# Mutating a nanobody against ribosomal protein L7ae

The target is 50S ribosomal protein L7ae from a candidate division KSB1 bacterium.

Target sequence: MLPENILPLLGLARRAGKIVIGHDAVRRVVREHGREILLIFAEDVAAAARRRVLYGATDVRQLTAATKQEWGNYWGRPEVGVFAVTDKNFAQGIFDKAGTAQDG

Starting nanobody, numbered sequentially along the chain: QVQLQESGGGLVQAGGSLRLSCAASGTIYENALMGWYRQAPGKEREFVATILKSGGTYYADSVKGRFTISRDNAKNTVYLQMNSLKPEDTAVYYCAVEYYSGGYYEYWGQGTQVTVSS

Modelled complex:
């Protein structure tokens, strides 16, 4: 199920040009901007694929929510296993809201 | 059922300032974003600034440091203080409210013209 409490900010981050989608593109930004981004993984992404995205990274914030198909429908693709929020303010705001919803 | 009323647009010289206001009526959910977009002739509408009910603010790169968004929760009103205006800021500015509640909802004002002369 999509995490509805973060979807408005995710949509805004997309419109501001602060979303990167897909394993190869995300690996690139993790290496370039690792401390200022948020990674969002689908619940059903393979553990090996998650490790490849995170290889060599330190202190990268991460969330896991929804399925590859659900994120695919949201972003207009067949499946999305991982995407990144590449602006530190958006990343912080989305991460904070996700923590609130998980507690509630 | 959110209705939005913008005000404060006008003509201003480059380097000048304007303050836009947007009053919202109707139910505003806790997770709603209130903010501003703009559209210049021949261009796609672009994000300008947004503020959360909790006070967090977000800006497009092109306006960071020049524009400040603020909010009066008691009045359900957001303000955009636009300083150091450039001719490139010329556009129709739209107030928007966006949220999820069993689906995605967005509401738009009719827009207010901002014209920055060189």
């Amino acid at each position: 199920m999509l995490p509805e409490n973060i979807l408005p900010l995710l949509g805004l981050a997309r419109r501001a040009g602060k979303i990167v989608i897909g394993h190869d593109a995300v690996r690139r930004v993790v290496r370039e901007h690792g401390r200022e981004i948020l990674l969002i993984f689908a619940e059903d992404v393979a553990a090996a694929a998650r490790r490849r995205v995170l290889y060599g990274a330190t202190d990268v914030r991460q969330l896991t929510a929804a399925t590859k198909q659900e994120w695919g429908n949201y972003w207009g693709r067949p499946e999305v296993g991982v995407f990144a929020v590449t602006d530190k303010n958006f990343a912080q705001g989305i991460f904070d809201k996700a923590g609130t919803a998980q507690d509630g | 059922q959110v209705q939005l009323q913008e005000s404060g647009g006008g003509l201003v010289q480059a380097g000048g300032s304007l303050r836009l206001s947007c009053a919202a009526s109707g139910t505003i959910y806790e997770n709603a974003l209130m903010g501003w977009y703009r559209q210049a002739p021949g261009k796609e509408r672009e994000f300008v600034a947004t503020i959360l009910k909790s006070g967090g603010t977000y800006y497009a790169d092109s306006v960071k440091g020049r524009f400040t968004i603020s909010r009066d929760n008691a009045k359900n009103t957001v303000y955009l203080q636009m300083n150091s205006l450039k001719p490139e800021d010329t556009a129709v500015y739209y107030c928007a409210v966006e949220y999820y509640s069993g689906g995605y909802y967005e509401y738009w004002g009719q827009g207010t013209q901002v014209t920055v002369s060189s």

All structures and binding effects here are computed, and only experiments could confirm them.

## Round 1

The T50E+L52M+Y58D+Y99R variant is predicted to underperform the incumbent, our starting design, by a wide margin. It has no reliable docked position. The binder's T50, L52 and Y58 normally cover the target's L9, L12 and F90, while Y99 only grazes P8. Placing acids against that greasy patch is a plausible cause, though no mutation is isolated.

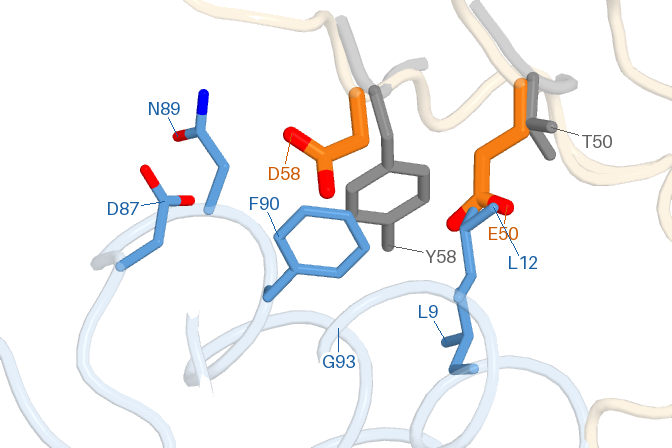
Y58D and T50E overlaid on the earlier pose near target L9, L12 and F90, with old side chains gray, new ones orange and target residues blue. Dashes in these pictures mark polar contacts in a single prediction; some don't hold up in repeat predictions, and the text doesn't count them.

## Round 2

Here T50F+Y100V+G102A sharply lowers predicted binding. The ring of Y100 in CDR3 rests on the target's helical E4, L7 and P8, and G102 brushes E4. Valine may be too short, or phenylalanine too bulky beside target L12, but the pose is too uncertain to tell.

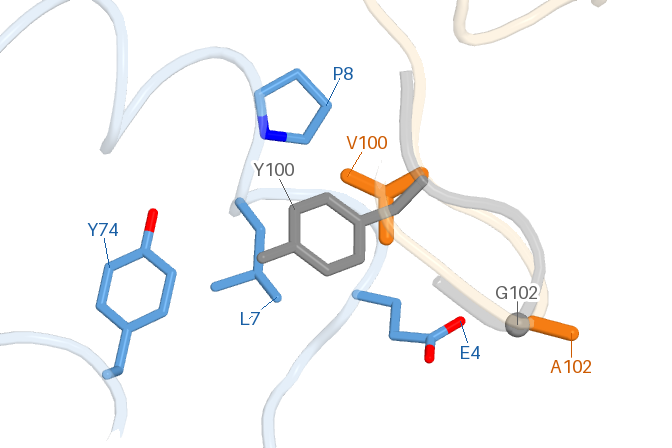
Y100V and G102A overlaid on the earlier pose beside target E4, L7, P8 and Y74.

## Round 3

If Y100P is made, binding is likely to be much poorer. No trustworthy complex emerges. Proline removes the ring lying over target E4, L7 and P8 and also constrains the loop's backbone, and either could be costly.

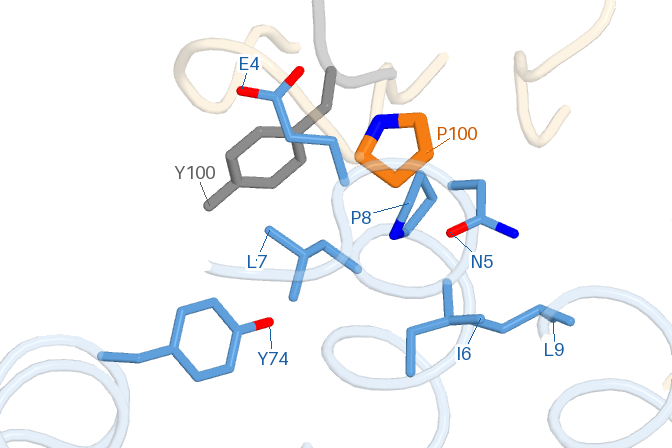
Y100P overlaid on the earlier pose near target E4, L7 and P8.

## Round 4

The Y58R variant's predicted binding falls far below the incumbent's. Y58 in CDR2 sits against the target's L9, N89 and F90. The variant fails to dock convincingly, and I suspect a flexible, charged chain is a poor substitute for a ring on this largely nonpolar surface.

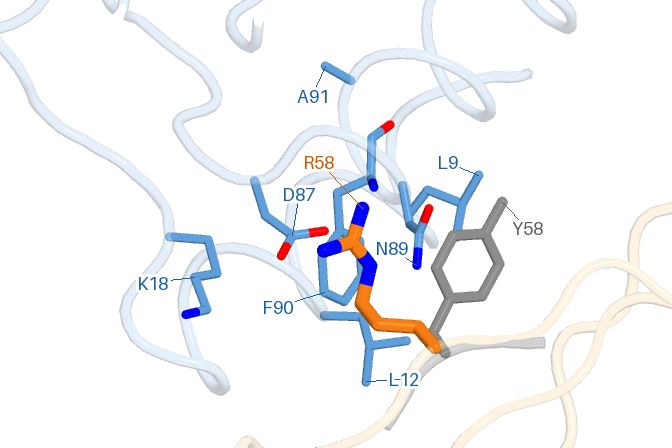
Y58R overlaid on the earlier pose near target L9, N89 and F90.

## Round 5

Here L52D raises predicted binding and gives us a new incumbent. The CDR2 leucine touched target L9 and K97. Aspartate gives up L9 but forms a salt bridge with K97, which probably suits a lysine better than nonpolar contact alone.

In CDR1, N31 also gains a hydrogen bond to the target's E4 backbone and contacts with N5 and P8, while framework Y37 loses its packing against target R15. The benefit may therefore extend beyond the salt bridge.

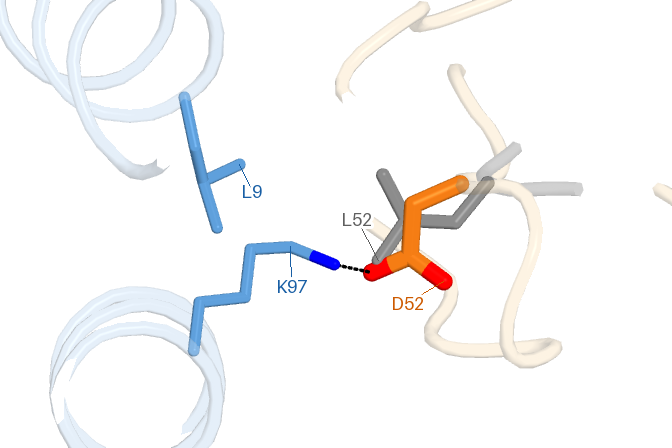
L52D with target L9 and K97.

## Round 6

If Y58F is added, binding is expected to be much poorer. Y58 now lies against target L9, N89, F90 and G93. Phenylalanine lacks only the hydroxyl, yet the pose becomes unreliable. The contacts don't explain this, since that hydroxyl had no evident hydrogen bond to the target.

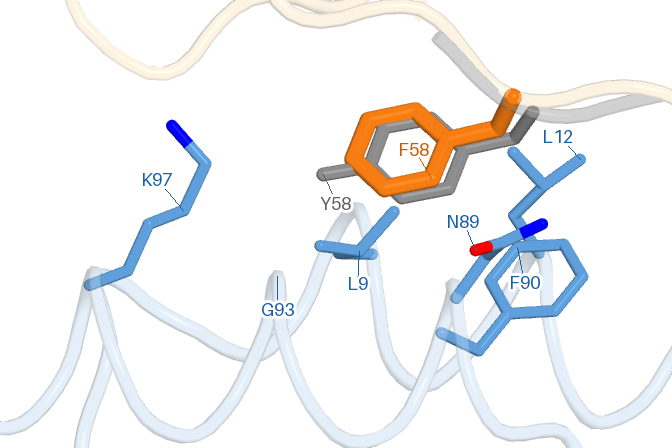
Y58F near target L9, N89, F90 and G93.

## Round 7

The L33F+T57S+Y99F+G102M variant is modelled as greatly underperforming the incumbent, without a settled binding mode. L33 in CDR1 nestles among target P8, L9 and L12, whereas the other positions only skim N89, P8 and E4. That makes L33F the natural suspect, but this round can't separate the mutations.

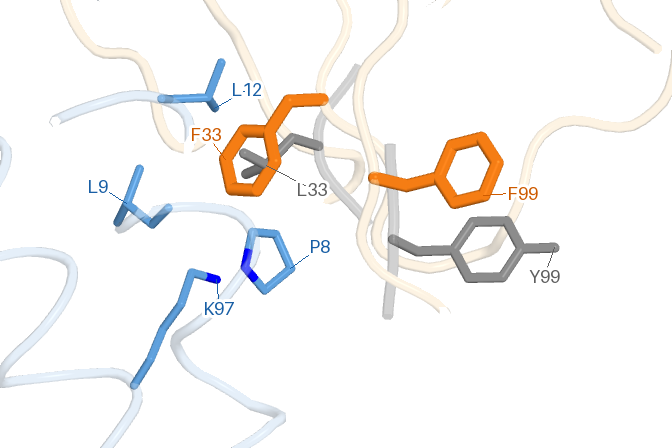
L33F and Y99F near target P8, L9 and L12.

## Round 8

Here Y104R keeps predicted binding about steady, so the incumbent stays. This CDR3 tyrosine has only glancing contact with target P8 and R15. Arginine puts a like charge near R15, and the binder's Y58 loses contact with G93, apparently at little cost.

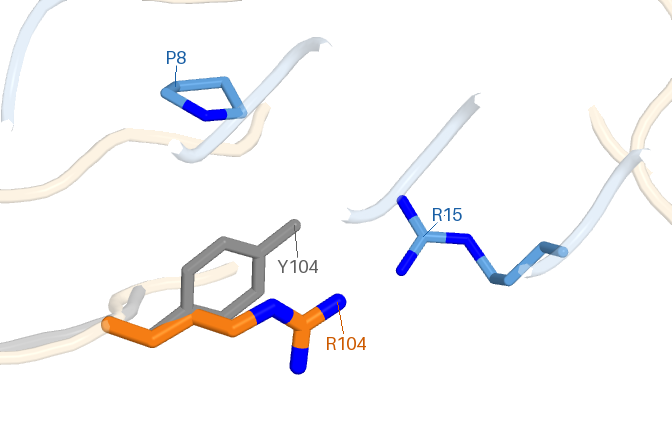
Y104R beside target P8 and R15.

## Round 9

If Y58L is made, binding is likely to be far poorer. The model cannot place this variant with confidence. Leucine is hydrophobic but may cover target L9, N89, F90 and G93 less well than tyrosine. Round 6 warns that having a ring isn't the whole story.

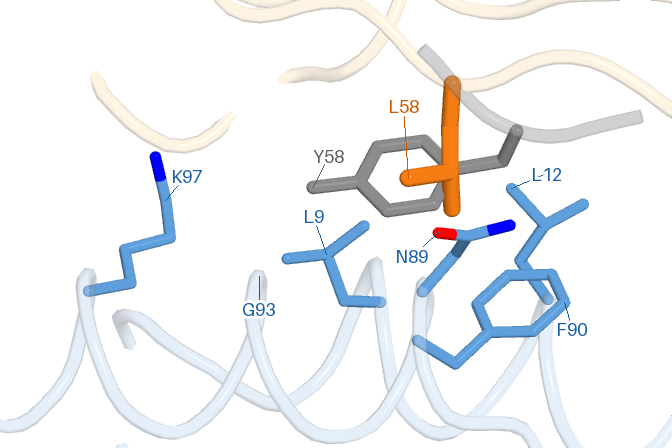
Y58L near target L9, N89, F90 and G93.

## Round 10

The Y104H variant's predicted binding parallels the incumbent's, and it is not kept. Histidine drops the faint contacts with target P8 and R15 and makes no lasting replacements. Together with round 8, this suggests position 104 contributes little in this design.

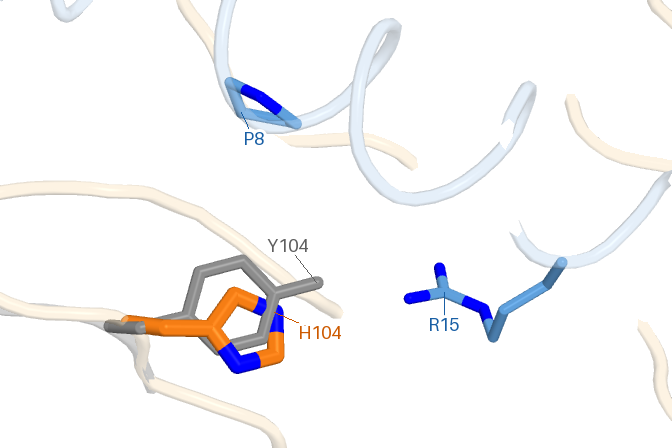
Y104H beside target P8 and R15.

## Round 11

Here T50I+Y58W+E98S+Y104F lowers computed binding drastically, leaving no dependable pose. Serine cannot maintain the salt bridge from E98 in CDR3 to the target's R15. That is a reasonable suspect, although the larger side chains at 50 and 58 also alter the surface facing target L12 and F90.

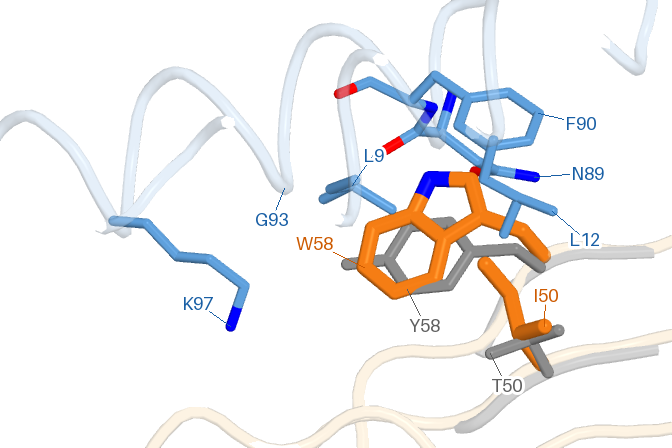
Y58W and T50I overlaid on the earlier pose near target L9, L12 and F90.

## Round 12

If Y58F+Y100W+S101R is made, binding is likely to be much poorer. F58 gains target L12 but loses N89. W100 reaches L2 and Y74 and hydrogen-bonds to E4, but leaves P8. R101, like the serine, only brushes E4.

Meanwhile, the binder's framework F47 loses target A16 and F90, and K64 loses its salt bridge to D87. Those losses may outweigh the new contacts.

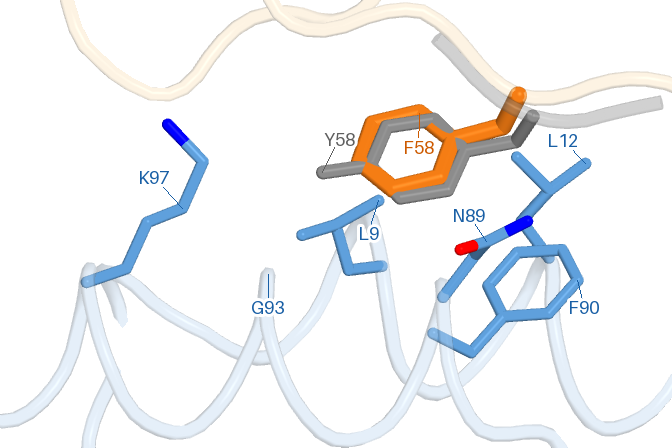
Y58F with target L9, L12, N89, F90 and G93.

## Round 13

The Y58W variant is predicted to roughly match the incumbent, which stays. Tryptophan preserves the contacts with target L9, N89, F90 and G93 and adds a hydrogen bond to the N89 backbone. The binder's Y37 gains L12, but N31 loses its hold on E4, N5 and P8, so gains and losses may cancel. This also suggests Y58W alone doesn't account for round 11.

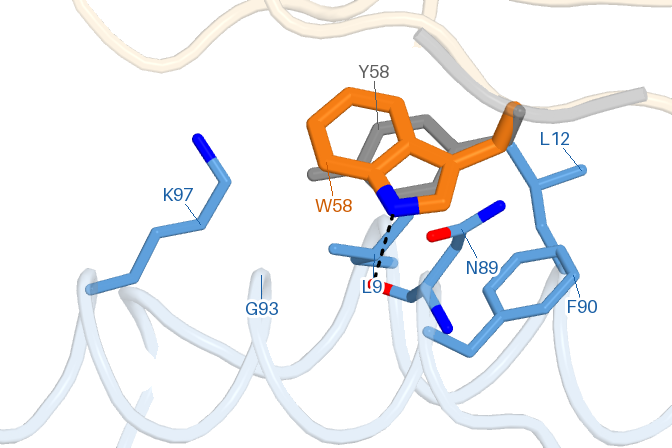
Y58W with target L9, N89, F90 and G93.

## Round 14

Here N31M+Y99M+Y100L lowers predicted binding steeply, and the docking is uncertain. Methionine's side chain cannot replace N31's hydrogen bond to the target's E4 backbone, and leucine offers less surface to E4, L7 and P8 than Y100 did. Either could matter, while Y99 was only marginally involved.

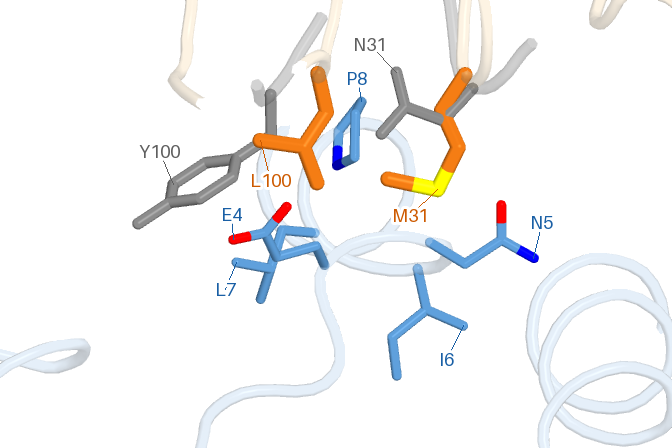
Y100L and N31M overlaid on the earlier pose near target E4, N5, L7 and P8.

## Round 15

If L33F is made alone, binding is expected to be far poorer. Again no credible pose appears, so this mutation would be enough to account for round 7. The space among target P8, L9 and L12 presumably fits a leucine but not a rigid phenyl ring.

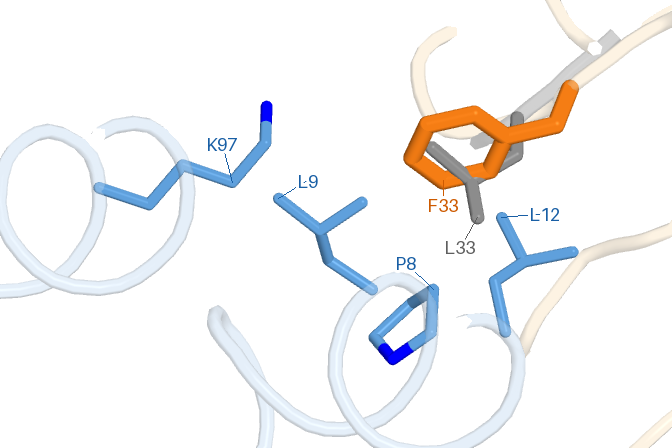
L33F near target P8, L9 and L12.

## Round 16

The T50M+G56R+Y58F+Y100W variant is predicted to outperform the incumbent and replaces it. G56 in CDR2 had no stable contact, but arginine reaches the target's helix, forming a salt bridge with D96, hydrogen-bonding to N89 and leaning on Q92 and G93.

M50 keeps target L12, F58 trades G93 for L12, and W100 adds Y74 while retaining E4, L7 and P8. The binder's T57 backbone now hydrogen-bonds to N89, and Y37 regains its packing against R15.

Y58F and Y100W both appeared in the unfavorable round 12, so context evidently matters. R56 is an attractive explanation, but nothing separates it from M50 or the absence of S101R.

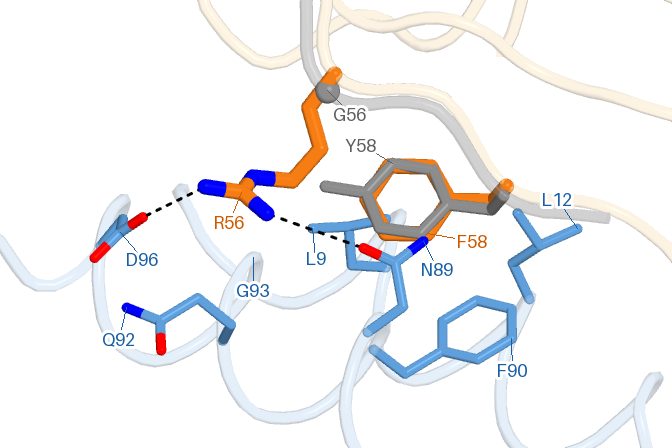
Y58F and G56R with target L9, L12, N89, F90 and D96.

## Round 17

Here E30D+D52L+E106Y lowers predicted binding, so the incumbent stands. Position 30 grazes target K97 either way. L52 recovers L9 but gives up the K97 salt bridge, and the binder's G102 loses a backbone hydrogen bond to E4.

Y106, previously a glutamate without firm contacts, hydrogen-bonds to target R15, and Y104 bonds to the L7 and G11 backbones. These gains apparently don't compensate. Round 5 points toward D52L as the cause.

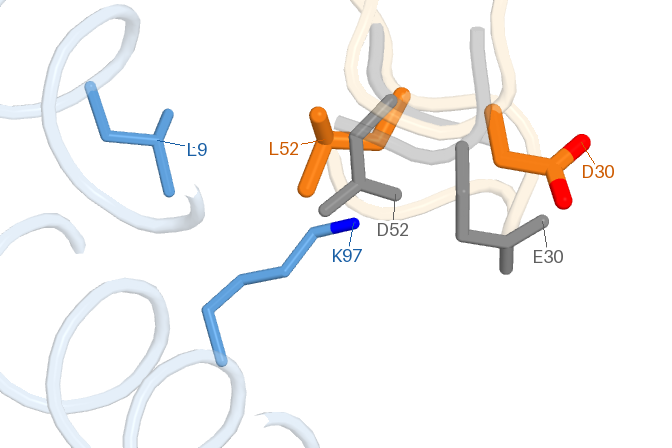
D52L and E30D with target L9 and K97.

## Round 18

If K53I+S101H+Y104H is made, binding is likely to be better, and this variant becomes the incumbent. Positions 53 and 104 have no persistent target contact before or after, and 101 still only skims E4. The contacts don't explain the gain, and Y104H alone was neutral in an earlier background.

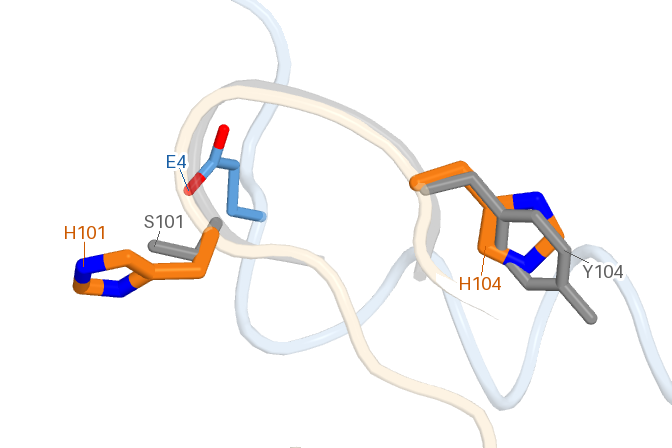
S101H and Y104H with target E4.

## What this target wants

The best design carries T50M+L52D+K53I+G56R+Y58F+Y100W+S101H+Y104H. It has a confidently modelled interface and is predicted to bind far better than the start.

Final sequence: QVQLQESGGGLVQAGGSLRLSCAASGTIYENALMGWYRQAPGKEREFVAMIDISGRTFYADSVKGRFTISRDNAKNTVYLQMNSLKPEDTAVYYCAVEYWHGGHYEYWGQGTQVTVSS

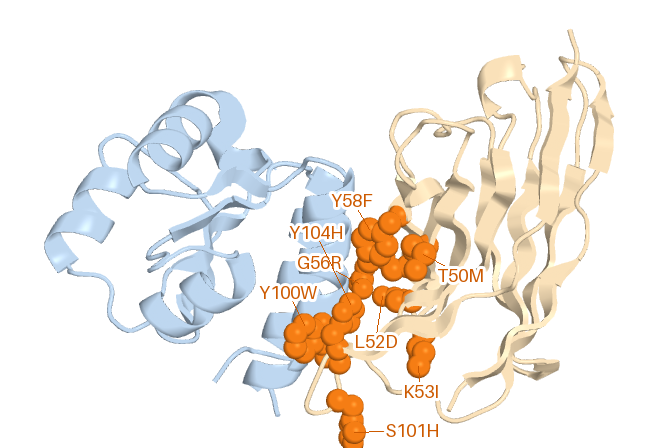
The final complex, with the target pale blue, the binder pale orange and side chains that differ from the start as orange spheres.

The predictions favor a nonpolar center, with the binder's L33, F47, M50 and F58 covering the target's P8, L9, L12, A16 and F90. Position 33 prefers leucine to phenylalanine. Position 58 does best with an aromatic: tryptophan is tolerated, while phenylalanine works only alongside the round 16 mutations. Position 100 seems to want a large ring over target E4, L7 and P8.

Around that center, the models favor complementary charges, pairing binder D52 with target K97, R56 with D96, E98 with R15, D61 with K18 and K64 with D87. Only D52 has support from a single mutation. Hydrogen bonds from the binder's N31 and G102 to E4, Y37 to R15 and T57 to N89 complete the rim.

The predictions argue against charge or leucine at 58, proline or smaller aliphatic residues at 100, and giving up the salt bridges to K97 or R15, though several of these were tested only in combination. Position 104 looks comparatively free to vary.